The starting design was a nanobody that sat against a DUF1659 domain-containing protein from Peptostreptococcus russellii, holding it mainly through CDR2 and CDR3. The structures here were computed, and every change in binding is a prediction rather than a measurement.

Target sequence: MANLEEKKVSLKIILNTGKIKNDKAVLETMTIKDINPTATDKDLYEIGNEIVKLQEFELVEMQKQENSSIESEE

Starting nanobody: QVQLQESGGGLVQAGGSLRLSCAASRSLSSFNAMNWYRQPPGMQRELVATITSIGITKYADSVKGRFTISRDRARNTVYLQMNSLKPEDTGVYYCNALVLTEDLKYGDLYWGQGTQVTVSS

Folding the sequences together gives this model.
């Protein structure tokens, strides 16, 4: 189990704006930072889904991003 | 190479139903989202329905309660069940697959040929 004080969790919500540029879909990414590291994947899914319900744009994907420090010893 | 082939379009009376199919040449797991778009006569394409790789669906307000997007992963096929059809639903319906680019600002789009849906009054 990683040290909770050093673990950072973010939720990315990737939305399709409906615009097309150079034959590609134009996307918008929302990032919810500083989520409690003890949150489960189910918790993140539920949070993300509620946010998506408030958006005009269509969901493409939700991503969990975790960053952790690697500690050196002395 | 991604190839998408729609089928199931046709002429139907108002109040009727049609089921569109979209067969993909790859596993559906290779796409981040599958979409149905439509292009009414003389208008721009509009997004009608989406289903994400994890099964979350969303619909345009104009079709909510009448249209259902679904998939069969074993057959690499996405469906659009269209009920209670209205003349304003007339148009060319396109299947579309979206694959995220690395920077997450754009998605590569793959389109089918389209299938005509005509709803007579």
């Amino acid at each position: 189990m990683a040290n909770l004080e050093e673990k950072k969790v973010s939720l990315k919500i990737i939305l399709n704006t409906g615009k097309i540029k150079n034959d590609k879909a134009v996307l918008e990414t929302m990032t919810i930072k500083d989520i409690n590291p003890t949150a489960t994947d189910k918790d993140l899914y539920e949070i993300g889904n509620e946010i998506v319900k408030l958006q005009e744009f269509e969901l493409v994907e939700m991503q969990k991003q975790e960053n952790s420090s690697i500690e050196s010893e002395e | 190479q991604v190839q998408l082939q729609e089928s199931g379009g046709g002429l139907v009376q108002a109040g009727g139903s049609l089921r569109l199919s979209c067969a993909a040449s790859r596993s559906l797991s290779s796409f981040n989202a599958m979409n149905w778009y439509r292009q009414p006569p003389g208008m721009q394409r509009e997004l009608v329905a989406t289903i994400t790789s994890i099964g979350i669906t969303k619909y345009a307000d104009s079709v909510k309660g009448r249209f259902t997007i679904s998939r069969d992963r074993a057959r690499n096929t996405v469906y659009l069940q269209m009920n209670s059809l209205k003349p304003e639903d007339t148009g060319v319906y396109y299947c579309n697959a979206l694959v995220l680019t690395e920077d997450l600002k754009y998605g590569d789009l793959y389109w089918g040929q389209g299938t005509q849906v005509t709803v007579s009054s």

Numbering runs sequentially along each chain, not by an antibody scheme. In CDR3, K105 and G107 paired backbone to backbone with target strand residues L27 and A25, D108 formed a salt bridge with target K24, and L100 rested on target I14, V60 and E61. CDR2 covered target Y45, L59 and V60, while N32 of CDR1 hydrogen-bonded to target E61.

The first design combined T52I and I56N, and predicted affinity was higher. I52 kept threonine's contacts with target L59 and V60, perhaps suiting that nonpolar patch better. N56 traded packing on target Y45 and L59 for a hydrogen bond to Y45, while binder K58 lost its bonds to the target backbone. Either edit could have driven the gain, and both entered the running best.

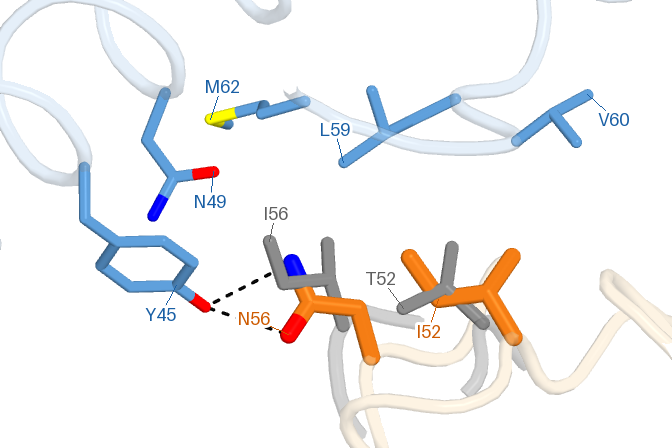
I56N and T52I near target Y45, L59 and V60, with old side chains gray, new ones orange and target residues blue. The close-ups each come from a single predicted structure, whose polar contacts are dashed; the text goes by what most predictions agree on, which may be fewer bonds.

With N56D and G107Y, predicted affinity was far lower. No reliable pose emerged, so the cause is uncertain. N56 had bonded to target Y45 and G107 to target A25, where a ring may have crowded the paired backbones.

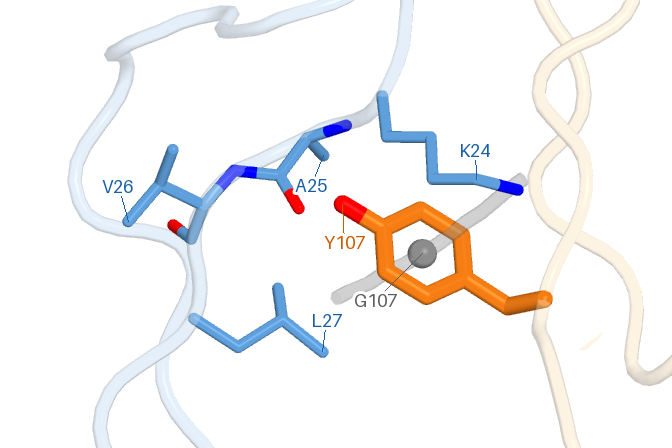
G107Y laid onto the earlier design's pose, beside target A25 and L27.

N56L with K105E left predicted affinity about the same. Leucine gave up the bond to target Y45 and only grazed it, though binder L98 gained packing. E105 kept the bond to target L27, a backbone interaction that needs no particular side-chain charge.

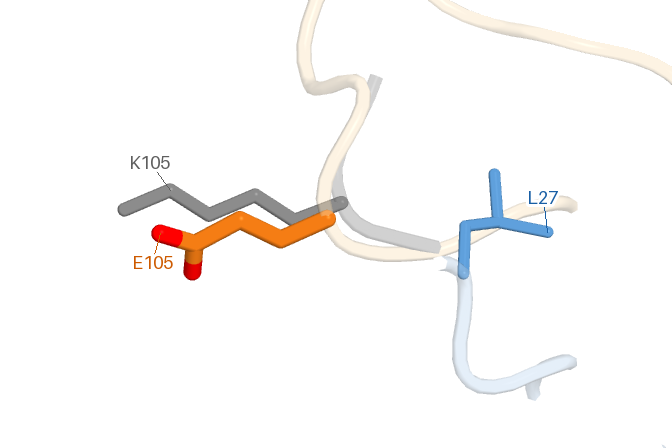
K105E beside target L27.

L100I and Y106R also made little difference to predicted affinity. I100 added target I14 and L27 to its contacts, while R106 lost target V26 and brought positive charge near target K21. The effects may have cancelled.

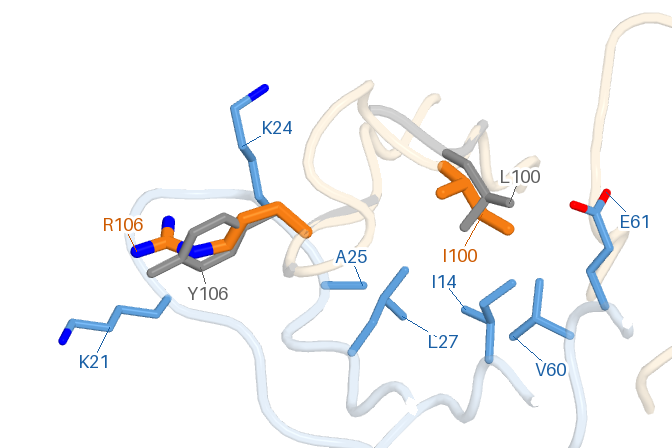
L100I and Y106R with target I14, K21, K24 and L27.

Predicted affinity was much lower for I52F with G107D. The nanobody could not be placed with confidence. Phenylalanine may have been too large against target L59 and V60, or aspartate poorly accommodated beside target A25.

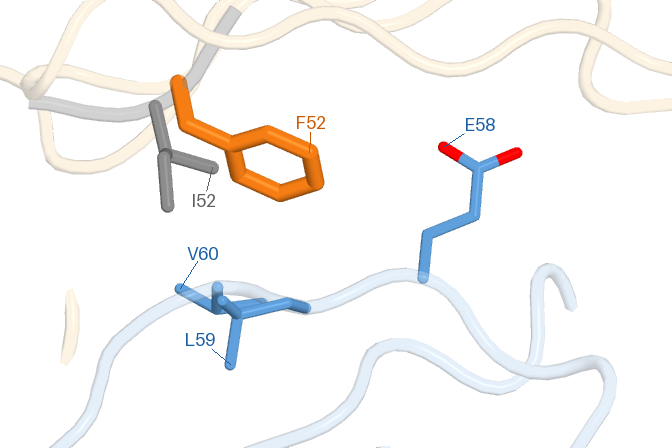
I52F near target E58, L59 and V60.

The design carrying K58R and K105F had essentially unchanged predicted affinity. R58 added a salt bridge to its packing on target E58, without evident benefit. F105 preserved the backbone bond to target L27, again suggesting a tolerant position.

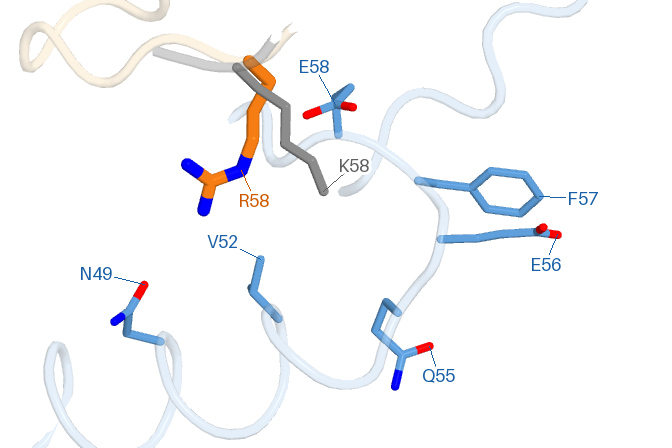
K58R near target Q55, F57 and E58.

L98Y together with G107D gave far lower predicted affinity. There was no dependable pose to inspect. L98 had only brushed target N16, A25, L27 and V60, and tyrosine might not have fitted there, but replacement of G107 was common to every large drop so far.

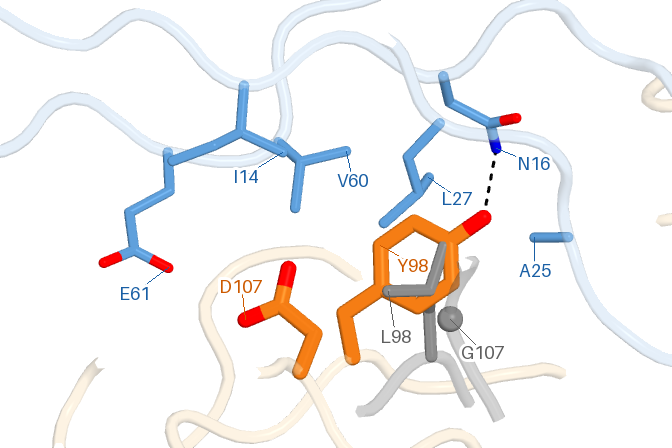
L98Y and G107D among target N16, A25, L27 and V60.

After K58Y and L104Y, predicted affinity stayed roughly level. Y58 reached target L59 as well as E58. Y104 stayed on target I14 and exchanged a backbone bond to target T29 for a hydrogen bond to target Q63, so both rings apparently found room.

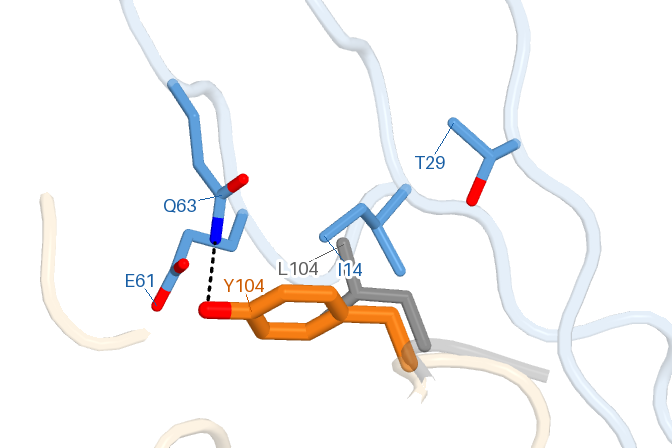
L104Y with target I14, T29 and Q63.

Predicted affinity was lower with L98F and L100R. F98 packed against target A25, L27 and V60, and R100 made a salt bridge with target E61. However, binder I52, L104 and L109 each lost a contact, suggesting that the larger side chains unsettled the surrounding fit.

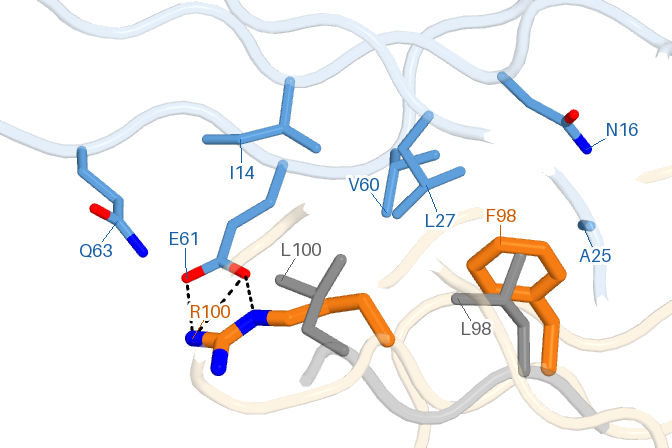
L98F and L100R near target A25, L27, V60 and E61.

L100P and L109Y likewise lowered predicted affinity. Proline withdrew from target V60 and E61, and binder L104 lost its hold on target I14 and T29, possibly because the loop changed shape. Y109 gained a hydrogen bond to target N16 but left target I20 and K24.

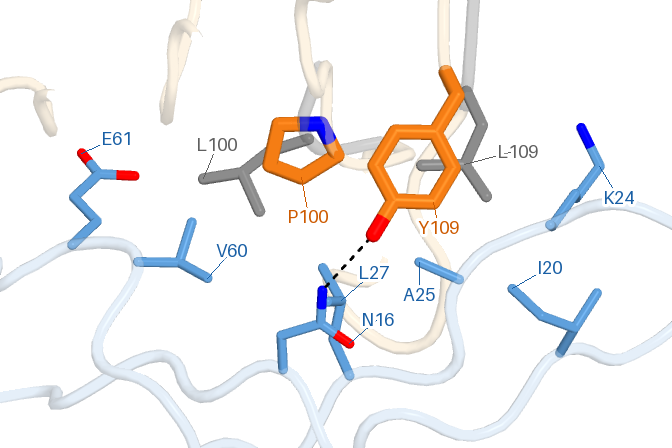
L100P and L109Y with target N16, I20, V60 and E61.

For K58R with G107W, predicted affinity was far lower. No convincing complex was modelled. Since K58R had been tolerated earlier, the likelier cause was tryptophan's bulk where glycine had paired with target A25.

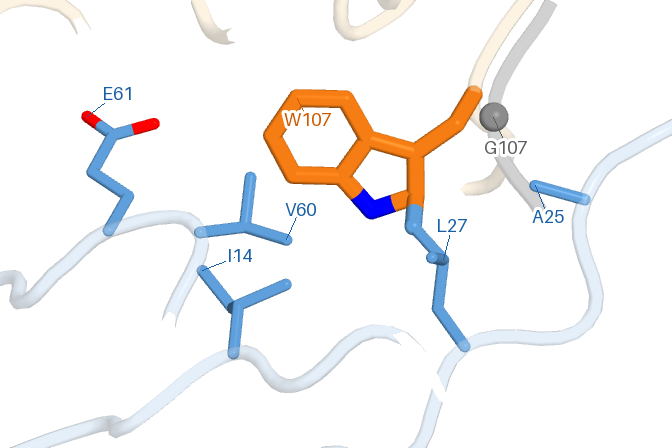
G107W near target I14, A25 and L27.

L100V and G107I sent predicted affinity much lower too. The pose was again unresolved. Valine may have shortened the reach to target V60 and E61, but a branched side chain obstructing the pairing with target A25 would fit the earlier pattern.

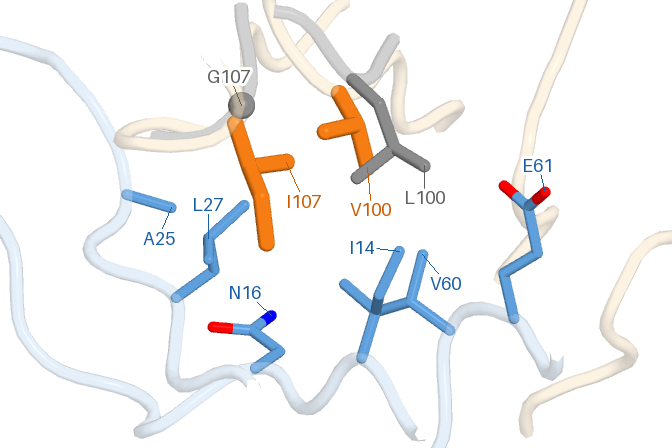
L100V and G107I among target A25, L27, V60 and E61.

Pairing N56K with G107F produced far lower predicted affinity. No trustworthy contacts could be read. N56L had already shed the bond to target Y45 at no net cost, which pointed toward the ring at 107, although lysine's charge could have contributed.

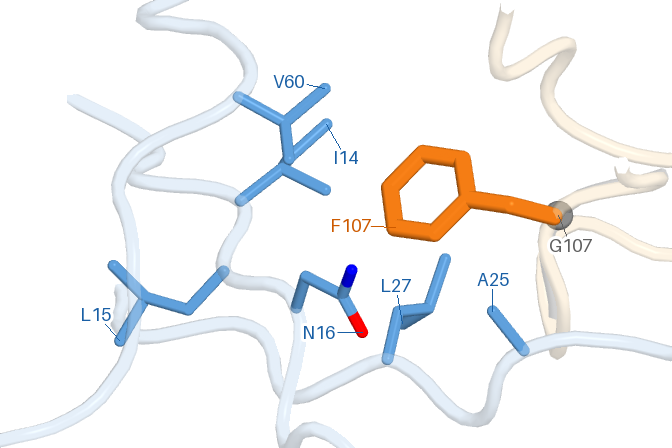
G107F near target N16, A25 and L27.

With I54L and G107A, predicted affinity was higher. L54 stayed on target Y45, while A107 kept the backbone bond to target A25 and added packing on target L27. Binder L98 and Y106 also gained contacts. A methyl group plausibly filled a space too tight for larger side chains, though its effect was not separated from that of I54L. This design became the running best.

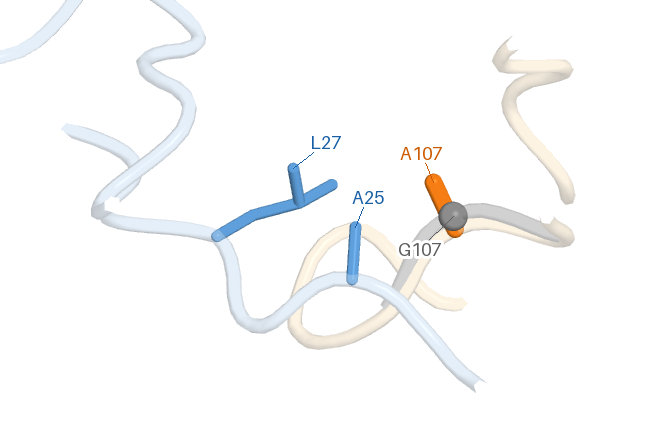
G107A beside target A25 and L27.

L104R and L109H, made on that background, left predicted affinity about where it was. R104 gained a salt bridge with target E61 but lost target T29. H109 kept target K24 while releasing target I20 and A25, so gains and losses may have balanced.

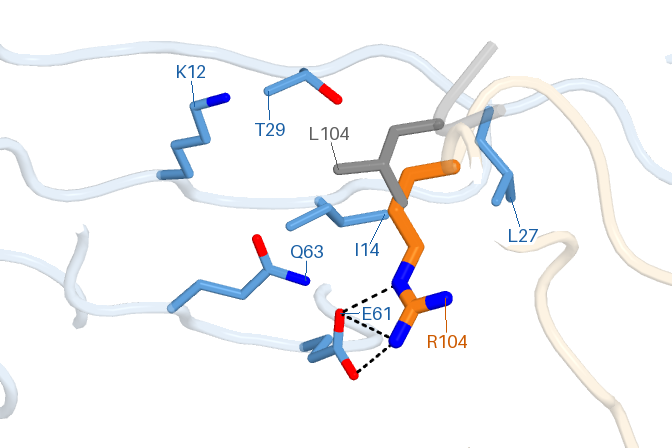
L104R with target I14, T29 and E61.

Predicted affinity hardly moved with L100I and Y106L. I100 again reached target L27, and L106 held target K24 and V26 while losing K21. The aromatic ring at 106 seemed dispensable in this pairing.

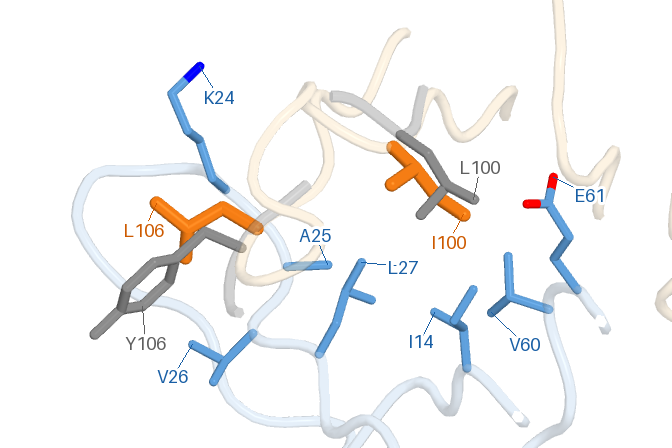
L100I and Y106L near target K24, V26, L27 and V60.

K58D with L109Q gave higher predicted affinity. The local contacts did not explain it: D58 lost a bond to the backbone of target E56 and sat near the like charge of target E58, while Q109 kept target A25 but lost I20 and K24. The benefit may have arisen elsewhere, as binder L54 reached target M62 and binder N56 added packing on target Y45 and a hydrogen bond to target N49. Both edits were kept.

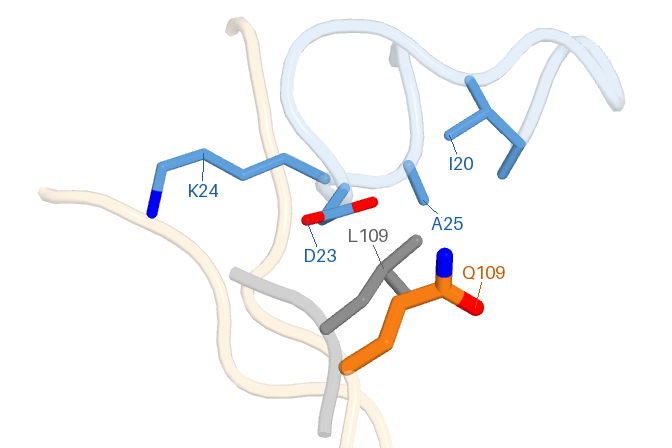
L109Q near target I20, K24 and A25.

That design was the best overall. It carried T52I, I54L, I56N, K58D, G107A and L109Q, with a confidently modelled interface and far higher predicted affinity than the start.

Final nanobody: QVQLQESGGGLVQAGGSLRLSCAASRSLSSFNAMNWYRQPPGMQRELVATIISLGNTDYADSVKGRFTISRDRARNTVYLQMNSLKPEDTGVYYCNALVLTEDLKYADQYWGQGTQVTVSS

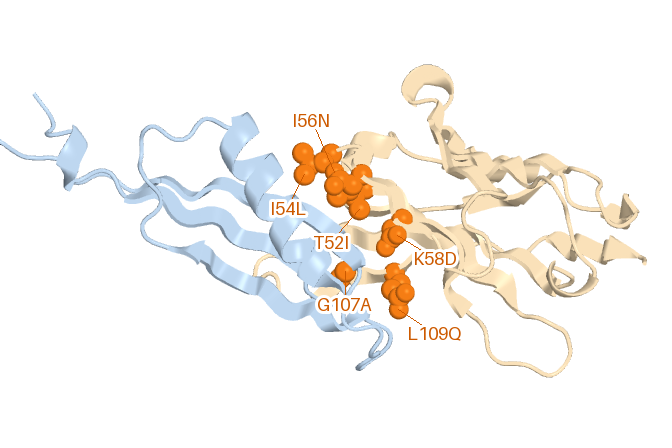
The final complex, with the target pale blue, the binder pale orange and side chains that differ from the start as orange spheres.

Against this target, the predictions favor a CDR3 whose backbone at 105 and 107 pairs with target L27 and A25. The side chain at 105 can vary, but 107 should stay tiny, alanine or glycine, since every design with something larger there had far lower predicted affinity. They favor leucine or isoleucine at 100, over target I14, L27 and V60. In CDR2 they favor aliphatic residues at 52 and 54, against target L59, V60, Y45 and M62, with asparagine a good fit at 56 beside target Y45 and N49. Binder N32 and D108 supplied polar contacts but were never varied.

Binder positions 58, 104, 106 and 109 accepted varied chemistry, and designs that added salt bridges showed no predicted gain. Besides bulk at 107, the things to avoid are proline or arginine at 100, though each was tried only alongside an aromatic edit, at 109 or 98, that may share the blame.